# Swapping residues in an antibody Fv against a Nitrobacteraceae XRE family transcriptional regulator

Target, an XRE family transcriptional regulator from Nitrobacteraceae: MVNVAAPIITPAQLRAARAWLGWTQMELSARAGVSKRPIVRYELGRSVPHPETLAALQRALESAGIRFHFVGMMGKGISVL

Starting Fv, numbered sequentially along each chain: VH: QVQLQQSGTELMRPGASVKISCKAFGYTFTSFFMNWMKQRPGQGLDWIGYIIPSSGRTTNNRKFKGKATLTVDRSSSTAYMELSSLTSEDSAVYYCARDGIRGFYFEYWGQGTLVTVSA VL: DIVLTQSPTYLAVSLGQRATISCRASESVDYEGFKRLHWYQQKPGQPPKLLIYRASNLQSGIPARFSGSGSRTDFTLTINPVETDDVATYYCQQSLNLIATFGSGTKLEIK

Predicted structure:
């Protein structure tokens, strides 16, 4: 069986990446092209965004130099390029 | 490297419209905001607004609502600004500028486009 | 809108001395621990060039004789020592809430 699922960035990784870049949730929303509400709710642990939303958030942060680290499917940290 | 190339000087009459282009090179066009600034001769800088190239969404300075319309063509990595109902007050150099990796500051600028509106 | 007031409007400084340019914001531009105040240099016939972002971070390729400091509403650009290449107009810019406003500018001359 081939596992094609990619690991999902965690709320902690999202907060850390955003804080490193100096981005507010509003700035991340604008740069990722997604609404602010899913970001707010995910960082609070209230809901999990649609996969396309998570992918957009991750792409925006990676384009700004963030690298996300995983052990298997578990998010373990971030680094910067 | 990163470069923004703007279209050339525009000599216009009052009441006309003009569309200025800004072609981006050397970076992923959809990953950064494209901004526009106005600078009248011998004066400071006014921020006109930005467009988000990935979605086409814009935010304009209230001073320029109804005056400036921002668009992009993603396939050619080109941003446009259209100025409508030109008056002598619109005579200025206009700059496009890409924002920064770490915030909303203007890291790379085009060479500027002079627009002259003669009465 | 946040108004940025620069002082002085004109500054004449001897070669090799220190130039200090002030930018005061009508309200704090600090948000969530980040100072959203930036500095540019503009020479005649050229676009502005970024010098300092987020109050104190030197842009790549800018000489270390340029520095920035300040917080909340009061910010300073320092050029030390001033060289002939520094004759230009300097602007501050704020970026709170993804809205940009610029100061009116400070023209630096060599005595």
């Amino acid at each position: 069986m081939v596992n094609v699922a990619a690991p999902i960035i965690t709320p902690a990784q999202l907060r850390a990446a955003r804080a490193w870049l100096g981005w507010t949730q509003m700035e991340l929303s604008a740069r990722a092209g997604v609404s602010k509400r899913p970001i707010v709710r995910y960082e609070l642990g209230r809901s999990v965004p649609h996969p396309e939303t998570l992918a957009a958030l991750q792409r925006a942060l990676e384009s700004a130099g963030i690298r996300f680290h995983f052990v298997g499917m578990m998010g373990k940290g971030i680094s910067v390029l | 490297q990163v470069q923004l190339q703007q279209s050339g000087t525009e000599l216009m009459r009052p009441g006309a419209s003009v569309k200025i282009s800004c072609k981006a090179f050397g970076y992923t066009f959809t990953s950064f905001f494209m901004n526009w600034m106005k600078q009248r001769p011998g004066q400071g800088l006014d921020w006109i607004g930005y467009i988000i190239p990935s979605s086409g969404r814009t935010t304009n300075n209230r001073k320029f609502k109804g005056k400036a319309t921002l668009t992009v063509d993603r396939s050619s990595s080109t941003a446009y600004m259209e100025l409508s109902s030109l008056t002598s007050e619109d005579s200025a150099v206009y700059y496009c500028a890409r924002d920064g990796i770490r915030g909303f500051y203007f890291e790379y600028w085009g060479q500027g486009t002079l627009v002259t509106v003669s009465a | 809108d946040i108004v940025l007031t620069q002082s002085p409007t004109y500054l004449a400084v001897s070669l090799g001395q220190r130039a200090t340019i002030s930018c005061r914001a009508s309200e704090s531009v600090d948000y969530e621990g980040f100072k959203r105040l930036h500095w540019y240099q503009q020479k005649p016939g050229q676009p502005p060039k970024l010098l300092i972002y987020r109050a104190s971070n030197l842009q790549s390729g800018i000489p270390a004789r340029f520095s920035g400091s300040g917080s909340r509403t009061d910010f300073t650009l320092t050029i030390n020592p001033v060289e002939t290449d520094d004759v230009a107009t300097y602007y501050c810019q704020q970026s709170l809430n993804l809205i940009a406003t610029f100061g009116s500018g400070t023209k630096l001359e060599i005595k």

Every structure and effect reported here came from computer modelling of the interface, not from measurement.

## Step 1: heavy Arg102Trp and Gly103Leu

With heavy Arg102Trp and Gly103Leu in the binder, predicted affinity fell, so the starting design remained the template. In CDR-H3, heavy Arg102 had rested against target Leu21, while heavy Gly103 had grazed target Trp23 and Arg31. The variant could not be placed reliably, so crowding by the bulky newcomers is only a guess.

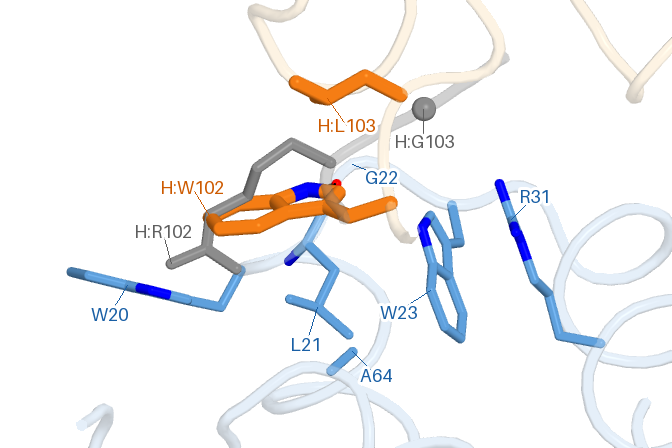
Heavy Arg102Trp and Gly103Leu (old side chains gray, new orange) beside target Leu21, Trp23 and Arg31 (blue). Each close-up shows one of several predicted models, with close polar atoms joined by dashes; the text counts only contacts that most of the models share.

## Step 2: heavy Arg102Lys and Gly103Asp, light Arg36Thr

Modelled binding for heavy Arg102Lys and Gly103Asp with light Arg36Thr seemed weaker than for the template, which was kept. Light Arg36 in CDR-L1 had formed a salt bridge with target Glu27 and a hydrogen bond to the target Gly22 backbone. Short, neutral threonine cannot supply that bridge, though no dependable structure emerged to show which swap mattered.

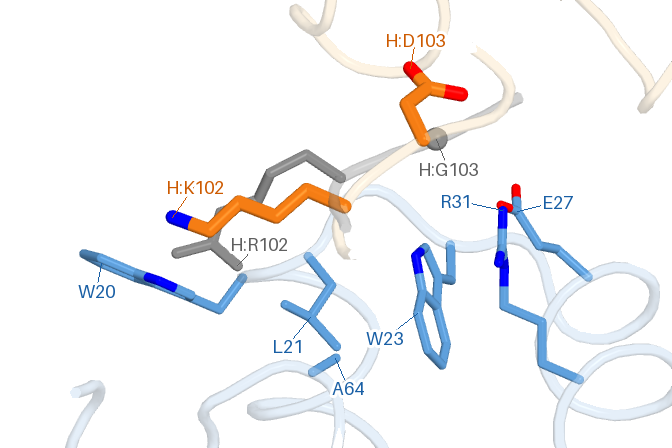
Heavy Arg102Lys and Gly103Asp near target Leu21, Trp23, Glu27 and Arg31.

## Step 3: heavy Ile52Val and Ser55Thr

Next came heavy Ile52Val and Ser55Thr, giving a predicted tighter binder that became the template. Both sat in CDR-H2. The smaller heavy Val52 only brushed target Ala30, where isoleucine had packed, and heavy Thr55 just reached target Gly33, where serine had made no lasting contact. These faint contacts did not really explain the gain.

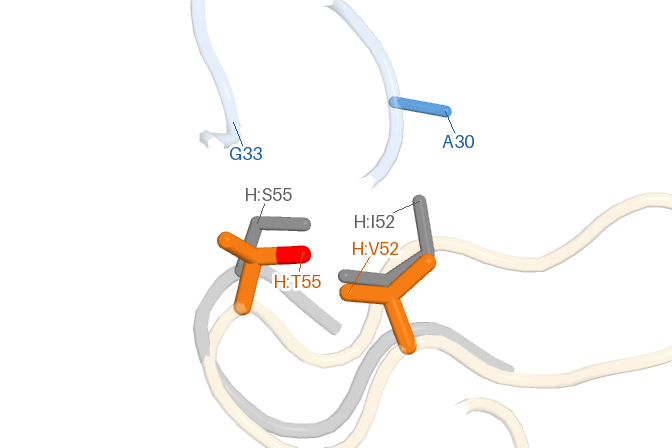
Heavy Ile52Val and Ser55Thr with target Ala30 and Gly33.

## Step 4: heavy Ser31Asn, light Ser95Tyr

Computed affinity following heavy Ser31Asn and light Ser95Tyr turned out higher, and both were carried forward. Heavy Asn31 in CDR-H1 skimmed target Arg31 as well as Ser63, and light Tyr95 in CDR-L3 newly grazed target Glu27. The benefit may have been indirect: heavy Phe104 now packed against target Trp23, Glu27 and Arg31, although light Glu32 lost its salt bridge to target Arg18.

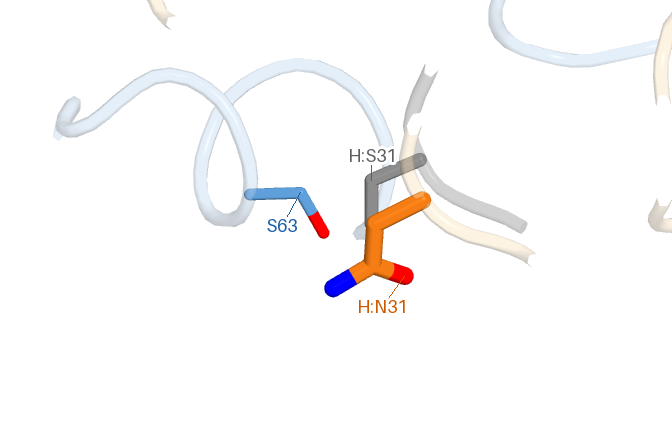
Heavy Ser31Asn beside target Ser63.

## Step 5: heavy Asp99Lys, light Leu98Lys

When heavy Asp99Lys and light Leu98Lys went in, predicted affinity fell sharply, and neither was kept. Heavy Asp99 had formed a salt bridge with target Arg31, and light Leu98 had lain across target Met26, Glu27 and Ala30 on the same helix. No trustworthy arrangement was found, but a positive lysine facing that arginine would plausibly repel it.

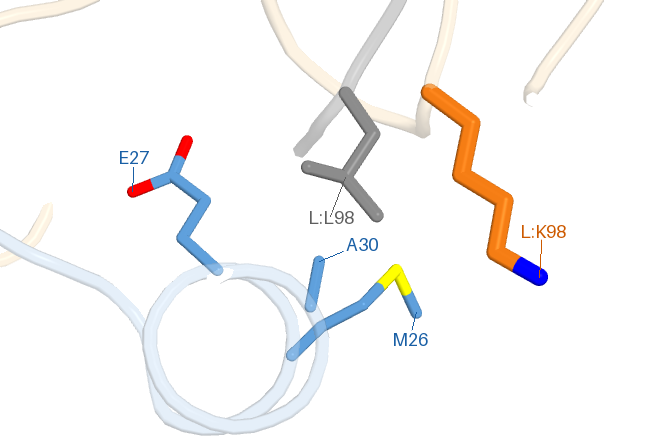
Light Leu98Lys, overlaid on the template's pose, with target Met26, Glu27 and Ala30.

## Step 6: heavy Phe33Leu, Arg102Val and Phe104Arg

Predicted binding for heavy Phe33Leu, Arg102Val and Phe104Arg looked far weaker, so the template stood. Heavy Phe33 had covered target Ala30 and Arg31, and heavy Arg102 had by then made hydrogen bonds with target Trp23 and the Ala64 backbone. The variant's placement was uncertain, but replacing the heavy Phe104 ring may again have brought positive charge against target Arg31.

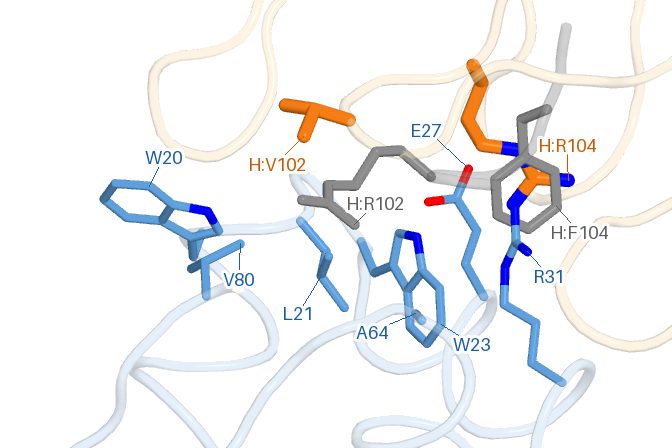
Heavy Phe104Arg and Arg102Val among target Trp23, Glu27, Arg31 and Ala64.

## Step 7: light Glu32Asp, Phe34Trp and Tyr95Phe

Light Glu32Asp, Phe34Trp and Tyr95Phe were evaluated together, and the binder, modelled as much looser, was dropped. Light Trp34 gained a hydrogen bond to the target Ala19 backbone but lost phenylalanine's packing on target Leu21. Light Asp32 no longer reached target Ala19, while light Phe95 still grazed target Glu27. Light Tyr31 also left target Gly22 and Trp23, and light Asn97 lost its hydrogen bond to target Thr24, suggesting that even conservative swaps can unsettle their neighbours.

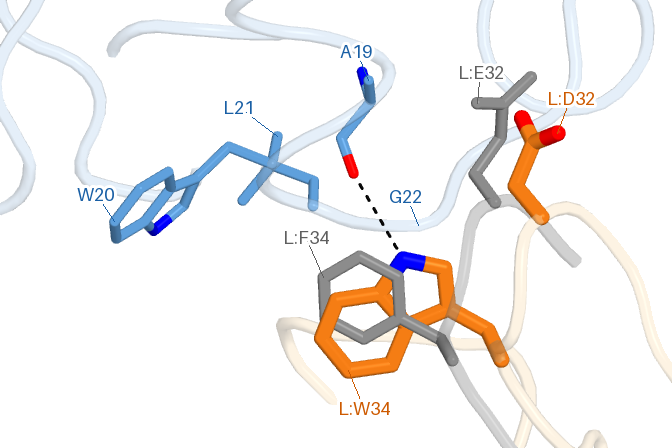
Light Phe34Trp and Glu32Asp by target Ala19, Trp20, Leu21 and Gly22.

## Step 8: heavy Phe33Val and Ile101Phe, light Leu96Phe and Ile99Thr

After heavy Phe33Val and Ile101Phe with light Leu96Phe and Ile99Thr, computed affinity came out higher, making this the template. Heavy Ile101 had only skimmed target Ser63 and Ala64. Phenylalanine lay against both and Gly65, and its backbone hydrogen-bonded to target Arg31. A flat ring plausibly suits such small residues, though that swap was not isolated.

Heavy Val33 kept target Arg31 but gave up Ala30, while heavy Asn31 and Phe32 gained contacts with target Ser63 and Arg31, respectively. Light Phe96 merely brushed target Glu27, and light position 99 still made no steady contact.

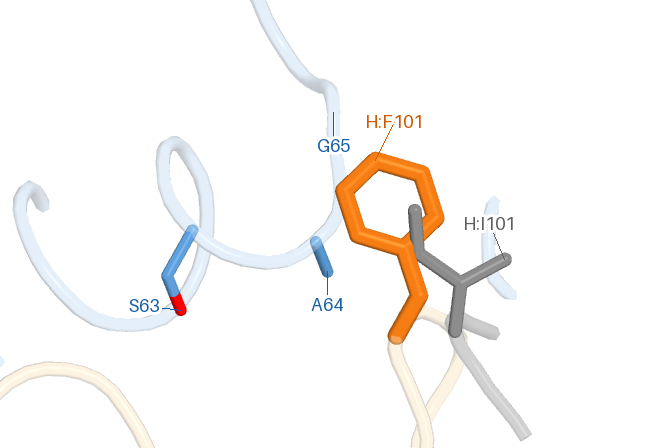
Heavy Ile101Phe with target Ser63, Ala64 and Gly65.

## Step 9: heavy Tyr50Phe, Gly100Pro and Phe104Tyr, light Arg36Tyr

Putting in heavy Tyr50Phe, Gly100Pro and Phe104Tyr with light Arg36Tyr cut predicted affinity steeply, and the template stayed. No convincing complex emerged, leaving only suspects. Heavy Gly100 had hydrogen-bonded through its backbone to target Arg31, a geometry that rigid proline might disrupt, and light Tyr36 lacked the charge to pair with target Glu27.

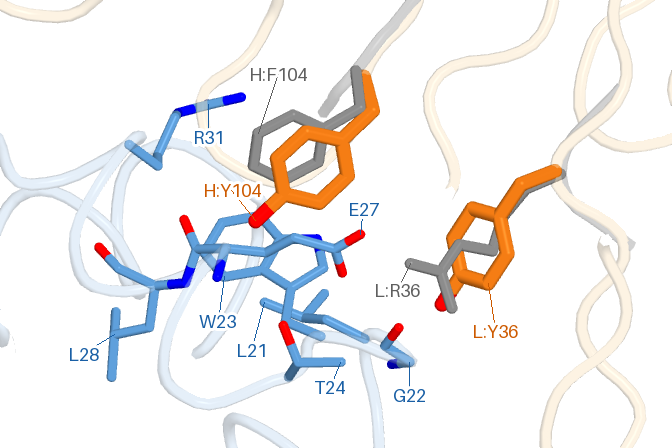
Heavy Phe104Tyr and light Arg36Tyr, overlaid on the template's pose, near target Trp23, Glu27 and Arg31.

## Step 10: heavy Arg57Ile and Arg102His

Modelled binding for heavy Arg57Ile and Arg102His appeared far below the template's, and both were discarded. Heavy Arg57 had stretched along target Gly33 to Ser35, bonding to the Val34 backbone, whereas isoleucine made only glancing contacts. Heavy His102 kept the backbone bond to target Trp23 and engaged Trp20 and Leu21, but lost the bonds to target Ala64 and Leu81. Arginine's long reach to backbone carbonyls was probably missed at one or both sites.

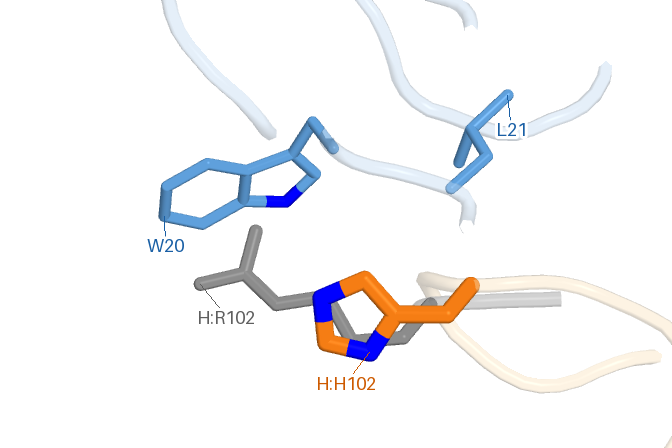
Heavy Arg102His by target Trp20 and Leu21, with the template overlaid on the new pose.

## Step 11: heavy Ser54Thr and Phe106Leu, light Ala100Ser

Heavy Ser54Thr and Phe106Leu were tried with light Ala100Ser, and the predicted tighter binder became the template. Heavy position 54 traded a faint touch on target Arg59 for equally faint ones on Ala32 and Gly33, and the other sites had no steady contact before or after. A subtle resettling may have helped: heavy Val33 and Val52 replaced heavy Tyr50 on target Ala30, and the heavy Asn31 backbone bond moved from target Ser63 to Arg31.

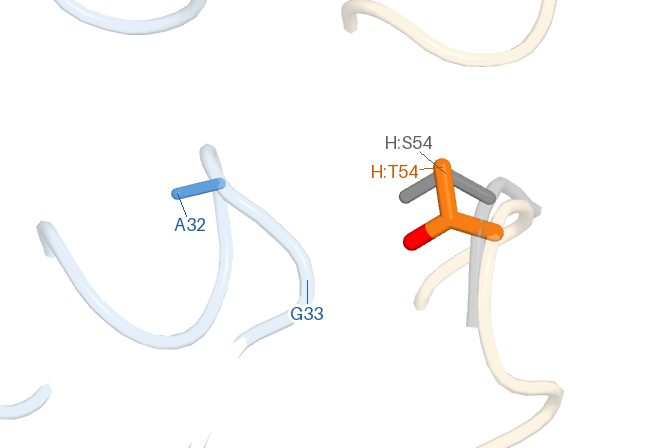
Heavy Ser54Thr by target Ala32 and Gly33, with the earlier binder overlaid on the new pose.

## Step 12: heavy Phe32Leu, Val52Ile and Asp99Thr

Expected affinity following heavy Phe32Leu, Val52Ile and Asp99Thr proved much lower, leaving the template unchanged. Heavy Val52 had sat on target Ala30, while heavy Phe32 and Asp99 had met target Arg31 with a ring and a negative charge. Removing both arginine partners was a plausible cause, although the variant had no reliable placement.

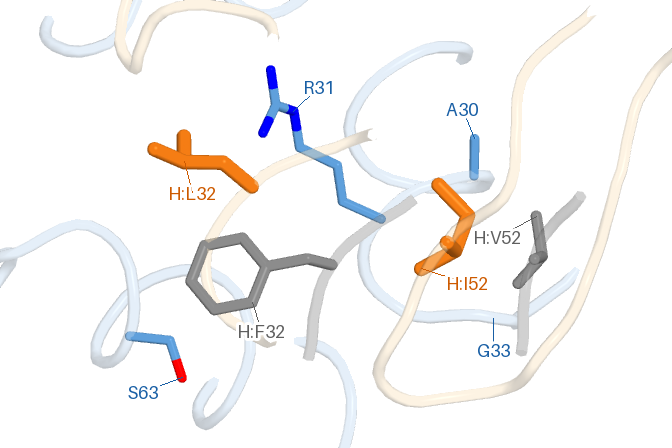
Heavy Val52Ile and Phe32Leu near target Ala30, Arg31, Gly33 and Ser63.

## Step 13: heavy Arg102Ser and Gly103Val, light Leu98Val

With heavy Arg102Ser and Gly103Val plus light Leu98Val installed, predicted affinity dropped greatly, and none was retained. Light Val98 preserved leucine's contacts, which pointed toward CDR-H3. Heavy Ser102 kept the backbone bond to target Trp23 but lost the hydrogen bonds to Ala64 and Leu81. Heavy Val103 only grazed target Arg31, with which heavy Asn31 and Phe32 lost their bond and packing.

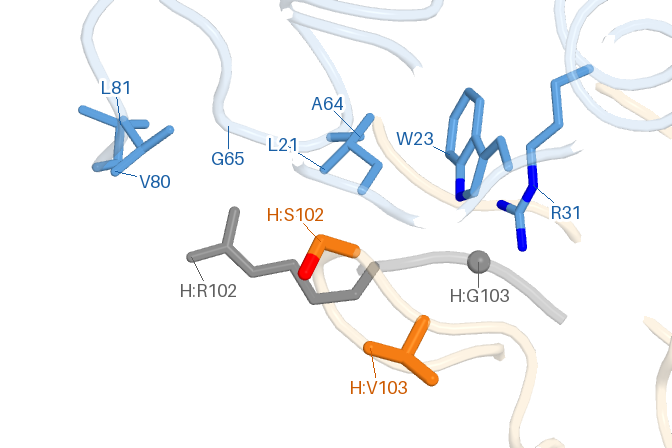
Heavy Arg102Ser and Gly103Val among target Trp23, Arg31, Ala64 and Leu81.

## Step 14: heavy Arg102Phe and Gly103Ile, light Phe96His and Leu98Asn

Computed binding for heavy Arg102Phe and Gly103Ile with light Phe96His and Leu98Asn seemed far weaker, so the template held. Light Phe96 had leaned on target Thr24, and light Leu98 on the adjoining helix. Polar replacements may have packed poorly, and heavy Phe102 lacked arginine's side-chain hydrogen bond donors, but the modelled complex was too uncertain to assign blame.

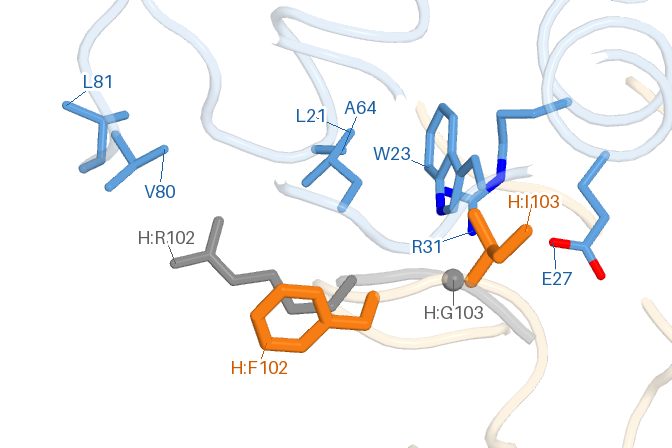
Heavy Arg102Phe and Gly103Ile near target Trp23, Arg31, Ala64 and Leu81.

## Step 15: heavy Asp99Asn and Phe104Trp

Heavy Asp99Asn and Phe104Trp were evaluated, giving a predicted looser binder that was set aside. Neutral heavy Asn99 reduced the salt bridge with target Arg31 to a passing touch. Heavy Trp104 kept target Glu27 and Arg31 but exchanged Trp23 for Ala30, where heavy Val33 and Val52 lost their packing. Lost charge, added bulk or both could have been responsible.

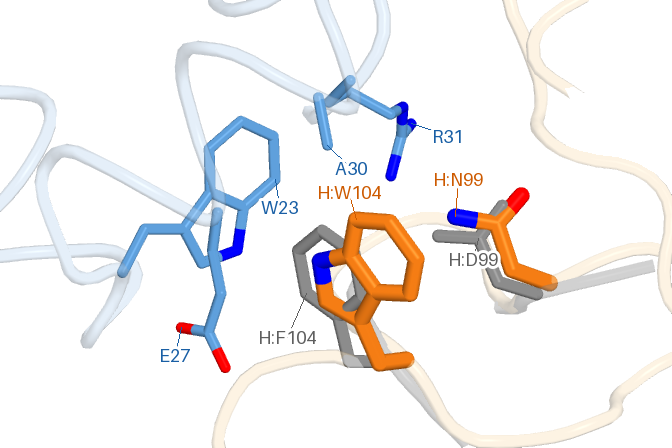
Heavy Phe104Trp and Asp99Asn with target Trp23, Glu27, Ala30 and Arg31.

## What this target wants from a binder

The best design was the step 11 template, which carried the swaps from steps 3, 4, 8 and 11. It had a confidently modelled interface and was predicted to bind far better than the start.

Its sequence: VH: QVQLQQSGTELMRPGASVKISCKAFGYTFTNFVMNWMKQRPGQGLDWIGYIVPTTGRTTNNRKFKGKATLTVDRSSSTAYMELSSLTSEDSAVYYCARDGFRGFYLEYWGQGTLVTVSA VL: DIVLTQSPTYLAVSLGQRATISCRASESVDYEGFKRLHWYQQKPGQPPKLLIYRASNLQSGIPARFSGSGSRTDFTLTINPVETDDVATYYCQQYFNLTSTFGSGTKLEIK

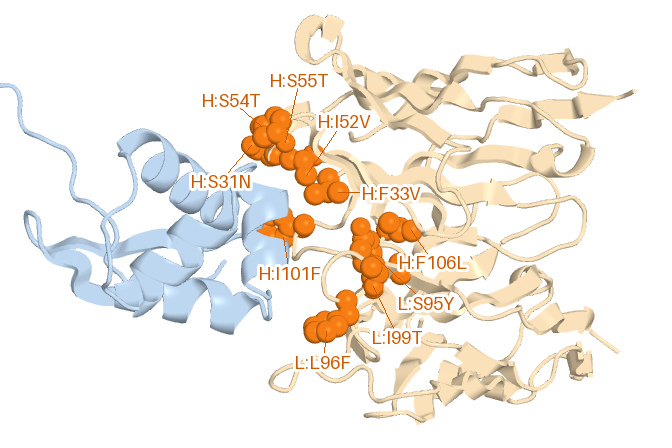
The whole final complex, with the target pale blue, the binder pale orange and side chains changed from the start as orange spheres.

The predictions favored complementary charges along the target helix: heavy Asp99 for target Arg31, and light Arg36 for target Glu27. Around these they favored nonpolar packing from heavy Phe32, Val33, Val52 and Phe104 and light Leu98. Heavy Phe101 offered a ring to target Ser63 through Gly65, heavy Arg102 reached the target Ala64 and Leu81 backbone, and heavy Arg57 bonded to target Ser29. Light Tyr31, Phe34 and Phe96 laid rings around target Leu21, Gly22 and Thr24.

The predictions disfavored variants that removed either salt bridge, replaced heavy Arg102, heavy Phe104 or light Leu98, or added side chains at heavy Gly100 or Gly103. Because every step combined swaps, these single-position preferences remain inferences.